Design review: an antibody Fv against a Streptomyces nuclear transport factor 2 family protein

Target sequence: MGRNTETLQRFLALIESGAIEEALRLMDPEVVIHEAESLPYSGDFHGPEGFIRLAETVFGLATLSLSDVRLLEDGDTVISRSKAKFTARATGRVLETEVVELYTFRDARIIEIDAFYKDTHAVVEILRP

Starting Fv, numbered sequentially along each chain: VH: EVQLQQSGAELVKPGASVKLSCTASGFTSTSIFIHWVKQRPEKGLEWIGRILPILDSTKYDPKFQDKATITADTSSNTAYLQLSSLTSEDTAVYYCAGYVGVWKAYWGQGTTLTVSS VL: DIQMTQSPASLSASVGETVTITCRASGNIKIFLAWYQQKQGKSPQLLVYNAFVLADGVPSRFSGSGSGTQYSLKINSLQPEDFGSYYCQHYGDDPYTFGGGTKLEIK

Structure prediction before any mutation:
Amino acid sequence: MGRNTETLQRFLALIESGAIEEALRLMDPEVVIHEAESLPYSGDFHGPEGFIRLAETVFGLATLSLSDVRLLEDGDTVISRSKAKFTARATGRVLETEVVELYTFRDARIIEIDAFYKDTHAVVEILRP
Amino acid sequence: EVQLQQSGAELVKPGASVKLSCTASGFTSTSIFIHWVKQRPEKGLEWIGRILPILDSTKYDPKFQDKATITADTSSNTAYLQLSSLTSEDTAVYYCAGYVGVWKAYWGQGTTLTVSS
Amino acid sequence: DIQMTQSPASLSASVGETVTITCRASGNIKIFLAWYQQKQGKSPQLLVYNAFVLADGVPSRFSGSGSGTQYSLKINSLQPEDFGSYYCQHYGDDPYTFGGGTKLEIK
């Protein structure tokens, strides 16, 4: 298991357990998170503060659970592939889909997260009021 | 019970500085943002800035950059707004607001600041 | 910096009427918009976040809509307790800014 895969596993475990301050320390201060263009929360989010704002914006739209997480490392990138269940807060509608996230590392810290959705249109439609 | 308790009313002279406080209780999250908002009599709301205490990360509206300093003491769950070089334009009610994400917002009761010679 | 233009500045209406308040952003803020209500002498209270999601405990006669640069707050079947001031606020980019406010008065 590579150093970056171990770091990502630790990051994800810290987020799941609610140890947010420790999780944020695994991010580079200049980290950027990219969200898909058509999403209501699309765009770039900067720094560990930006990660928090993004996560809480998404939780304001839907509850989200991830399962069946699989990690693949290639150089400085670790690819996370998971199943995702969205439950929209405004309507209660449910979507089950898949998400791929590319985590880029520098000095064992996350410097970039690039999020891809198997069906971005379905996510947009489930989050529509 | 989630609560933001602000310090009491202040009457101060022009040219002085003042430090207002906002103490949080009942929050279960450590990653909350504390915002400061100004409201002059019969005026609208103005965003001064925010702090994320766990990162000691602050942002300001540029028009308050030289007026306001936002700090926090995580051991006492208290955020502070310091206002310097006070003038009559600083006479206002100052609110703190705590956000757990964007969907849960808690407001303090406001602190009235009067700047008068 | 993104500026919010809120209209109207004041509005008179009767109980039972439906009113709409609008905000326009000078740049794209997507869904990152909130609506607040403020009663005289009280702190603001969150009504709507993420442009269209009602905050807990807010009656369903309130609704938010819009995206991009144009947003609306609609209040169906006004009740006596709905009179007061309303503000939009964006949080799409720093600095956050409020609209100028709308004072909703009983006719």

All structures and binding outcomes here come from computed predictions of the interface, not from measurement.

The first mutant is heavy-chain R50K+L52K. R50 in CDR-H2 forms a salt bridge with target E49 while lying near the like-charged target R53, and L52 rests against the same glutamate. Where these mutations are made, predicted affinity slips. K50 keeps the salt bridge and K52 moves onto target I52, but heavy-chain F33 loses its packing on target I52 and R53. The lysines may supply suitable charge while disturbing the neighboring aromatic ring.

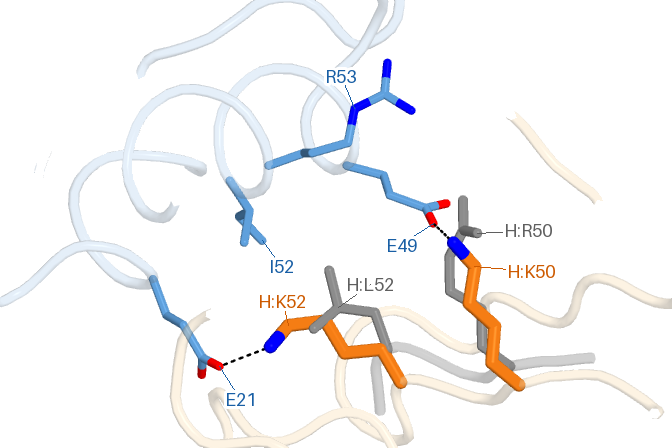
Heavy-chain R50K+L52K near target E49, I52 and R53, with old side chains gray, new ones orange and target residues blue. In every panel, a dashed line is a polar contact in that particular model; some don't hold up in repeat predictions, and the text doesn't count them.

Next comes heavy-chain R50K+V102N+W103L, again from the starting design. R50 pairs with target E49, while in CDR-H3, V102 grazes target E56 and T57 and W103 covers target E56, F59 and G60. With these mutations, the binder is expected to bind less avidly. K50 and N102 find no stable partner, and L103 reaches only target F59. Both the missing salt bridge and the smaller hydrophobic surface could contribute.

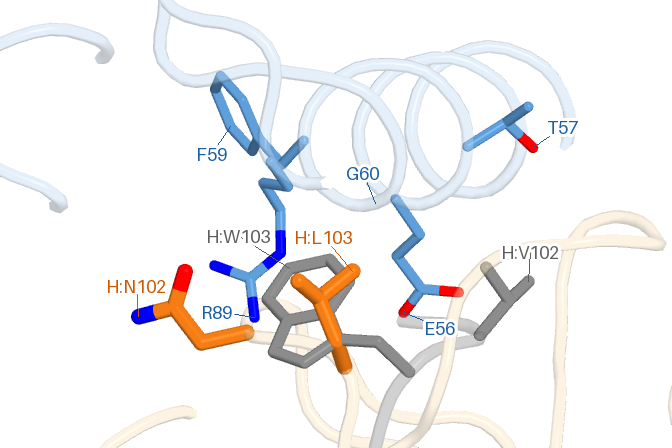
Heavy-chain V102N+W103L beside target E56, T57, F59 and G60.

Heavy-chain K59F is combined with light-chain K30D+N50I. K59 only brushes target E49, K30 in CDR-L1 hydrogen-bonds to the backbone of target S42, and N50 in CDR-L2 bonds to the backbone of target T57 while touching target L61. Carrying these mutations, the binder is predicted to attach far less firmly. Heavy-chain F59 and light-chain D30 make no lasting contact, and light-chain I50 retains only the L61 packing. A new salt bridge from light-chain D93 to target R53 apparently cannot make up for the lost backbone anchors.

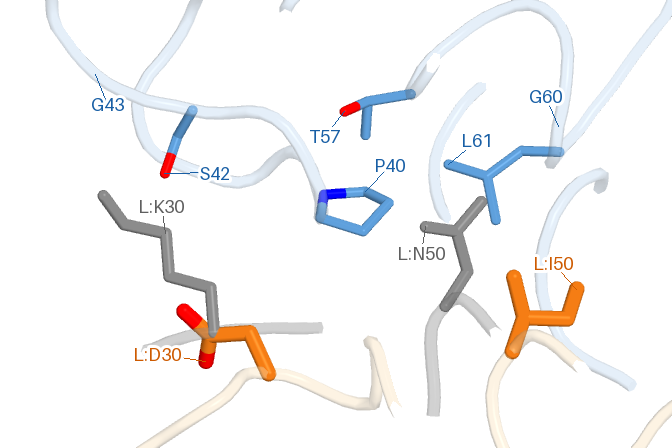
Light-chain K30D+N50I near target S42, T57 and L61.

Heavy-chain S31D+S57Y is joined with light-chain F52R. S31 in CDR-H1 lies loosely by target I20, I52 and E56, S57 hydrogen-bonds to target E49, and F52 sits on target L61 and P129. The computed verdict is a large loss. The model cannot place this mutant reliably, so its contacts are unknown. Charges beside hydrophobic residues, or a bulky ring replacing a small serine, are possible causes.

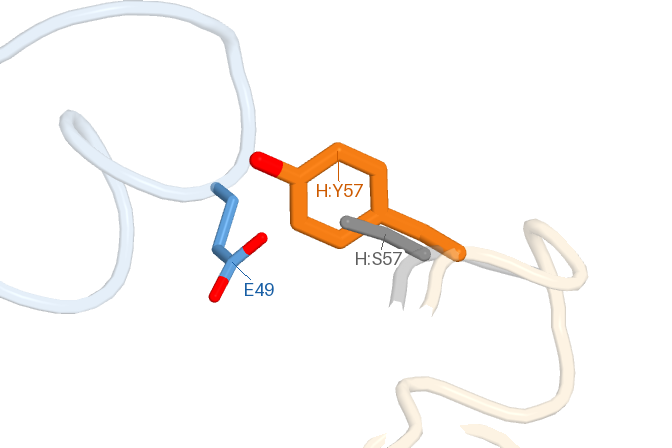
Heavy-chain S57Y beside target E49, laid onto the starting design's pose.

Another mutant carries heavy-chain S57T and light-chain K30R+G92F. S57 bonds to target E49, K30 holds the backbone of target S42, and G92 in CDR-L3 just reaches target R53. These mutations probably leave the binder binding less tightly, the prediction suggests. Heavy-chain T57 preserves its bond, and light-chain R30 bonds to the S42 side chain instead. Light-chain F92 gains a backbone bond to target R53, but light-chain Y91 loses its own and heavy-chain F33 comes off that arginine. The added ring may unsettle the fit around R53.

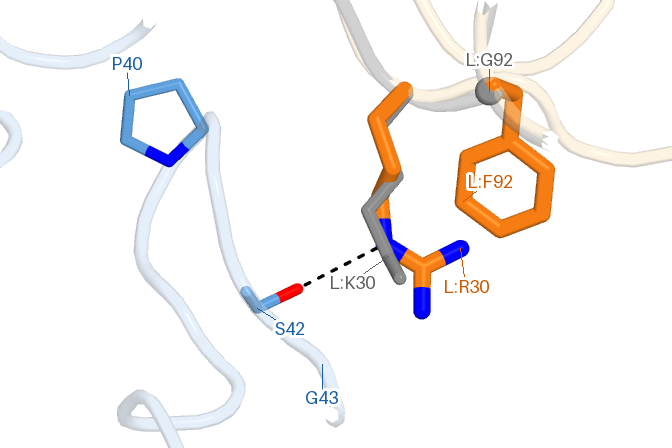
Light-chain K30R+G92F, shown with target P40, S42 and G43.

Light-chain I31V+V53I changes two aliphatic residues. I31 in CDR-L1 lies against target P40 and L61, and V53 in CDR-L2 skims target G60 and L61. Once these mutations are introduced, the modelled interaction strengthens greatly. V31 keeps both contacts and adds a backbone-to-backbone hydrogen bond with target P40, while I53 and light-chain F52 now reach target A90. The shorter valine plausibly lets its loop settle closer as the longer isoleucine extends the hydrophobic patch, though their contributions cannot be separated. This becomes the best design so far, and both mutations are carried forward.

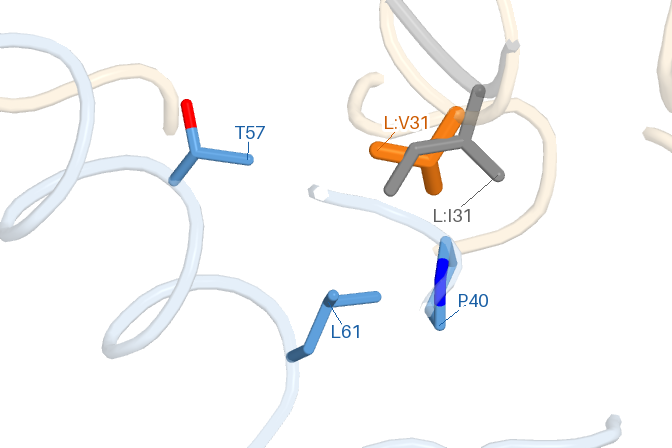
Light-chain I31V beside target P40, T57 and L61.

On that background come heavy-chain W103I and light-chain I53F. W103 spans target E56, F59 and G60, and I53 touches target A90. Where these mutations are made, computed affinity falls. Heavy-chain I103 contacts only target F59, as leucine did, suggesting that an aliphatic residue cannot cover this stretch of helix as an indole does. Light-chain F53 adds target L61, but light-chain V31 and F52 both lose it, so the ring may simply displace its neighbors.

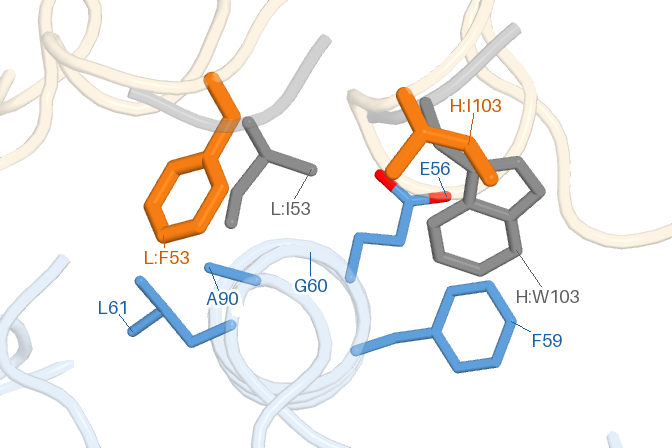
Heavy-chain W103I and light-chain I53F near target E56, F59, G60, L61 and A90.

Light-chain Y49R+G92P alters a framework tyrosine lying on target G60 and the glycine at the edge of target R53. With this pair, the binder is predicted to bind much less avidly than the best design so far. R49 stays on G60 and bonds to its backbone, and P92 makes a backbone bond to R53. However, light-chain N50 loses its bond to target T57, V31 leaves target L61 and F52 leaves target A90. The new polar contacts seem to come at the expense of the surrounding light-chain fit.

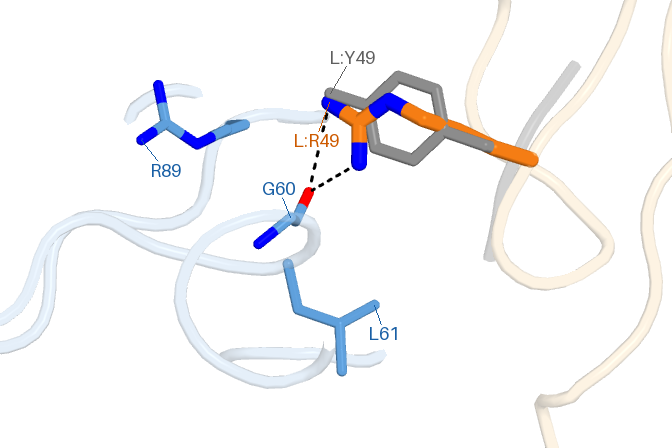
Light-chain Y49R beside target G60, L61 and R89.

Heavy-chain F33W is tried with light-chain K30R+I53L. F33 in CDR-H1 nestles against target E49, I52 and R53, K30 bonds to the backbone of target S42, and I53 meets target A90. Carrying these mutations, the binder is expected to attach less firmly. W33 keeps the packing and adds a hydrogen bond to target E56, R30 engages both backbone and side chain of S42, and L53 touches target L61 as well as A90. These richer contacts do not explain the loss.

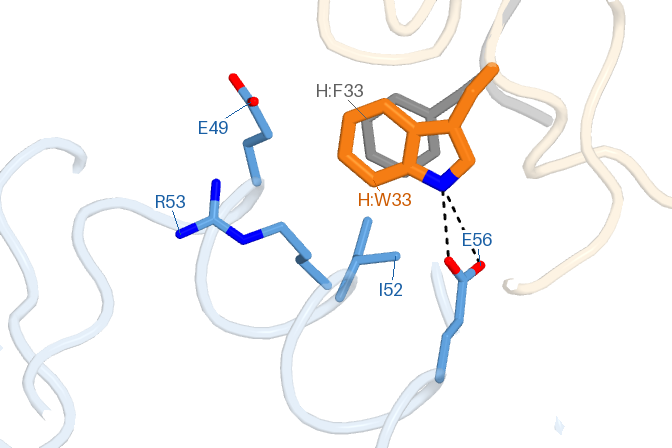
Heavy-chain F33W among target E49, I52, R53 and E56.

Heavy-chain F33W and light-chain K30R are then paired with light-chain D93N. The first two replace the same contacts as before, while D93 in CDR-L3 has no regular partner on the target. The predicted verdict is a loss against the best design so far. W33 again bonds to target E56, R30 holds target S42 and N93 remains unengaged, while heavy-chain V102 slips off target T57. That slip or the removed negative charge might matter, but the contacts offer little explanation.

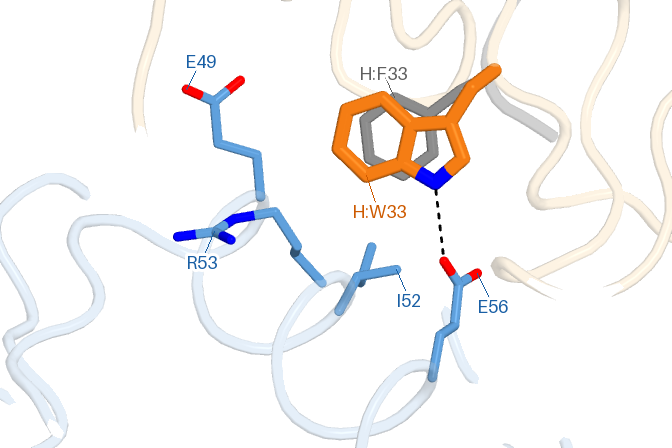
Heavy-chain F33W with target E49, I52, R53 and E56.

The next mutant combines heavy-chain F33Y with light-chain Y96N. F33 packs against target E49, I52 and R53, and Y96 in CDR-L3 both leans on and hydrogen-bonds to that arginine. By the prediction, these mutations probably leave the binder binding far less tightly. Y33 bonds to target E49 but gives up I52 and R53, and N96 makes no persistent contact. Target R53 thus loses its aromatic neighbors, a likely cost because rings pack well against arginine's flat, charged end.

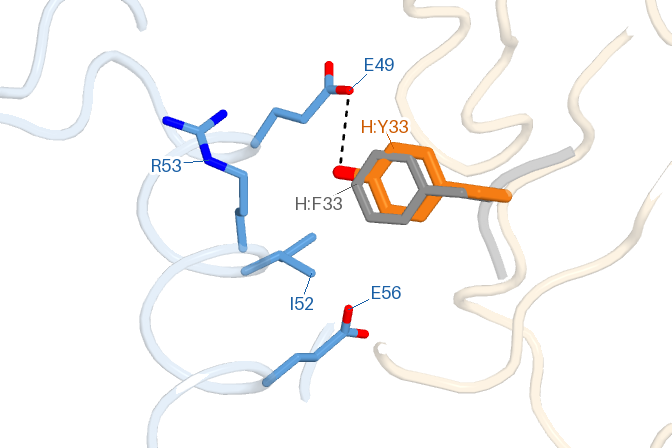
Heavy-chain F33Y near target E49, I52, R53 and E56.

Heavy-chain F33Y+R50Y is combined with light-chain F32Q. F33 and R50 both contact target E49 and R53, R50 supplying the salt bridge, while F32 in CDR-L1 sits against target Y41, F45 and T57. Once these mutations are introduced, the modelled interaction weakens sharply. Y33 shifts from target R53 to E56, Y50 offers E49 only a neutral hydrogen bond and packing, and Q32 keeps just a bond to T57. Light-chain V31 also loses its bond to target P40. Hydrogen bonds appear to be poor substitutes for the charge pair and the aromatic cluster.

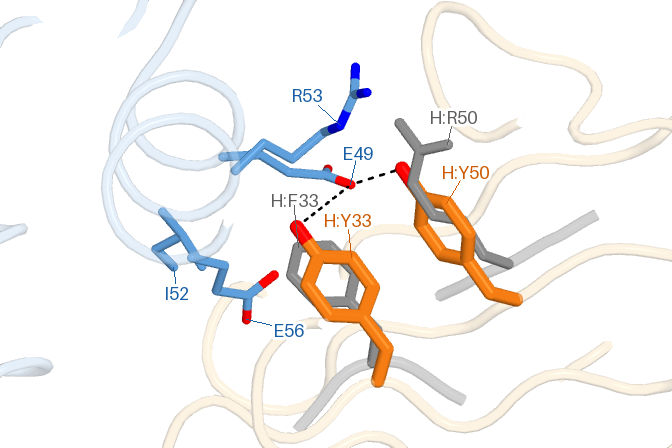
Heavy-chain F33Y+R50Y beside target E49, I52, R53 and E56.

Heavy-chain V102N comes with light-chain F32Y+F52I. V102 now rests on target E56 and T57, F32 on target Y41, F45 and T57, and F52 across target L61, A90 and P129. Where these mutations are made, predicted affinity drops steeply. N102 trades target T57 for F59, Y32 loses Y41, and I52 keeps only P129. Light-chain V31 again loses its bond to target P40. The site at light-chain 32 may lack room for even a hydroxyl, although the shrunken contact at light-chain 52 could matter as much.

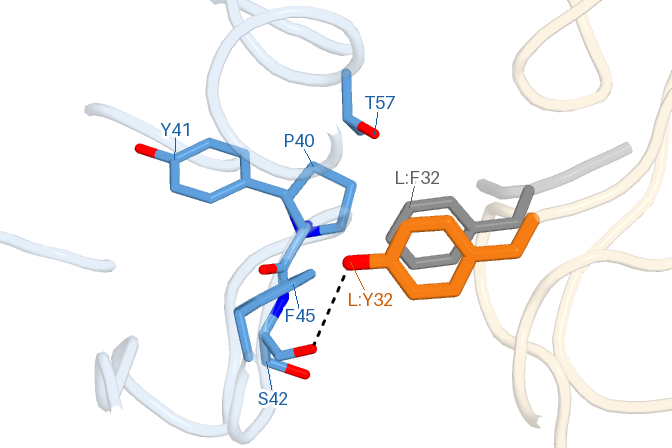
Light-chain F32Y among target P40, Y41, S42, F45 and T57.

Heavy-chain G101S is paired with light-chain F32D. G101 in CDR-H3 hardly meets target E56, while F32 occupies the patch of target Y41, F45 and T57. With these mutations, the binder is expected to bind far less avidly. S101 stays marginal, and D32 bonds to T57 but abandons both target rings. Heavy-chain V102 and W103 also lose some packing. A carboxylate is costly to bury beside aromatic residues, which makes it the likelier cause.

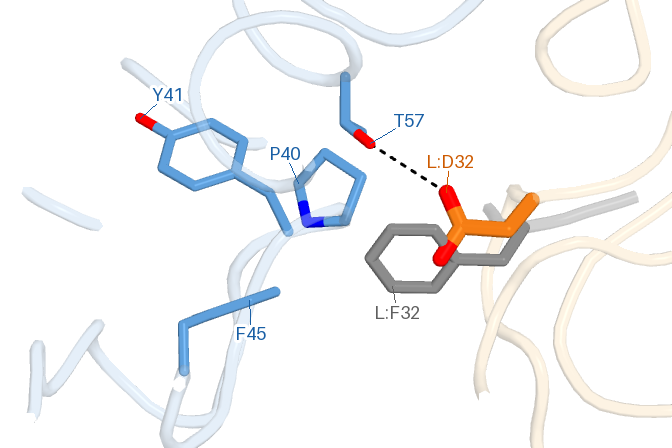
Light-chain F32D beside target P40, Y41, F45 and T57.

Heavy-chain S31I+F33W is joined with light-chain K30R. S31 sits loosely by target I20, I52 and E56, F33 lies on target E49, I52 and R53, and K30 bonds to the backbone of target S42. Carrying these mutations, the binder is predicted to attach more firmly. Heavy-chain I31 packs against both target isoleucines, W33 adds packing and a hydrogen bond at target E56, and R30 keeps its backbone bond while resting on S42. Since F33W and K30R lost ground with other partners, the hydrophobic contact from S31I plausibly makes the difference, though it is never tested alone. All three are carried forward in the new best design so far.

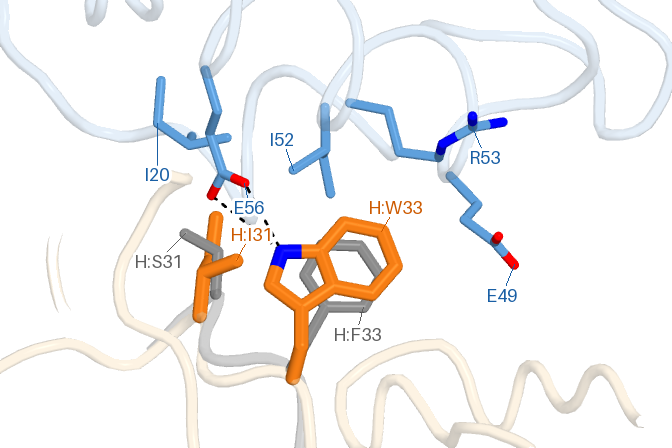
Heavy-chain S31I+F33W among target I20, E49, I52, R53 and E56.

From there, heavy-chain V102W is tried with light-chain Y91V. V102 touches target E56 and T57, and Y91 in CDR-L3 bonds through its backbone to target R53. The computed verdict is a loss. W102 keeps its neighbors, reaches R53 and bonds to T57, but V91 scarcely contacts R53. The tyrosine may help position its backbone for that bond, or the tryptophan may crowd the arginine.

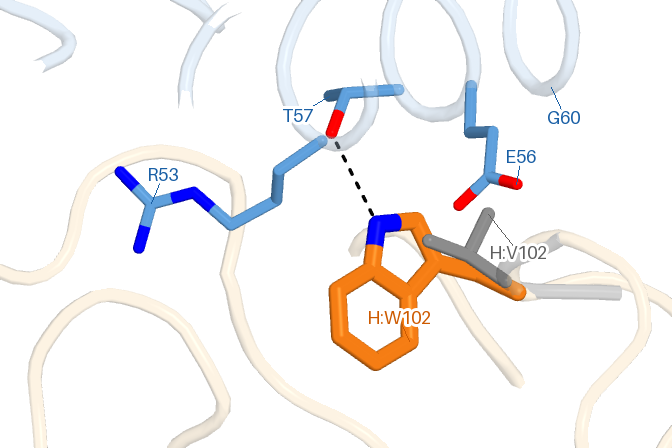
Heavy-chain V102W near target R53, E56, T57 and G60.

Heavy-chain G101L is combined with light-chain F52I+Y91F. G101 only skirts target E56, F52 spans target L61, A90 and P129, and Y91 makes its backbone bond to target R53. The model suggests that these mutations probably leave the binder binding much less tightly. F91 preserves the bond, but light-chain I52 again retains only P129. L101 gains target A55, E56 and F59, while heavy-chain I31 loses target I20 and W33 stops packing on E56. The leucine may push CDR-H1 aside, compounding the loss of the phenylalanine.

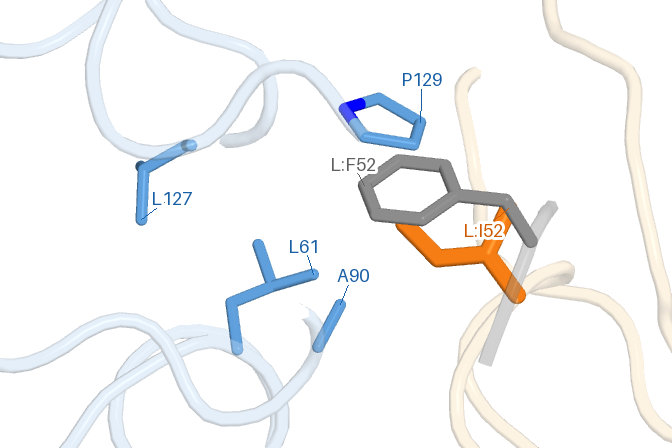
Light-chain F52I beside target L61, A90, L127 and P129.

The best design overall carries heavy-chain S31I+F33W and light-chain K30R+I31V+V53I. It has a confidently modelled interface and is predicted to bind far better than the starting design.

Final sequence: VH: EVQLQQSGAELVKPGASVKLSCTASGFTSTIIWIHWVKQRPEKGLEWIGRILPILDSTKYDPKFQDKATITADTSSNTAYLQLSSLTSEDTAVYYCAGYVGVWKAYWGQGTTLTVSS VL: DIQMTQSPASLSASVGETVTITCRASGNIRVFLAWYQQKQGKSPQLLVYNAFILADGVPSRFSGSGSGTQYSLKINSLQPEDFGSYYCQHYGDDPYTFGGGTKLEIK

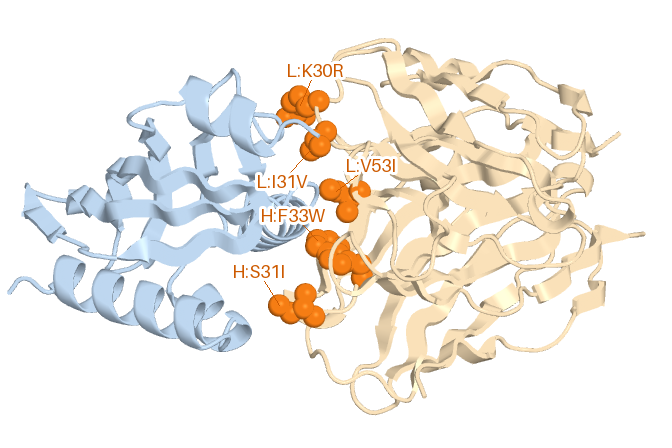
The final complex, with the target pale blue, the binder pale orange and side chains that differ from the start as orange spheres.

The predictions favor a binder that follows the target helix from E49 to L61, with hydrophobic support on either side. Target E49 is best served by heavy-chain R50 and a small hydroxyl at heavy-chain 57, and target R53 by aromatic neighbors and hydrogen bonds from light-chain Y91, the G92 backbone and Y96. Isoleucine at heavy-chain 31 suits target I20 and I52, with tryptophan at 33 reaching target E56 and tryptophan at 103 covering target F59 and G60.

On the light chain, the predictions favor phenylalanine at 32 against target Y41 and F45, and at 52 across target L61, A90 and P129, flanked by a compact valine at 31 and isoleucine at 53. Light-chain R30 and N50 anchor the target backbone, and Y49 covers target G60. The predictions disfavor shrinking these aromatics, putting polar or charged groups in their place, and adding bulk at heavy-chain 101 or light-chain 92. Every mutant combines mutations, so these preferences are inferences, and extra contacts alone are a poor guide to predicted affinity.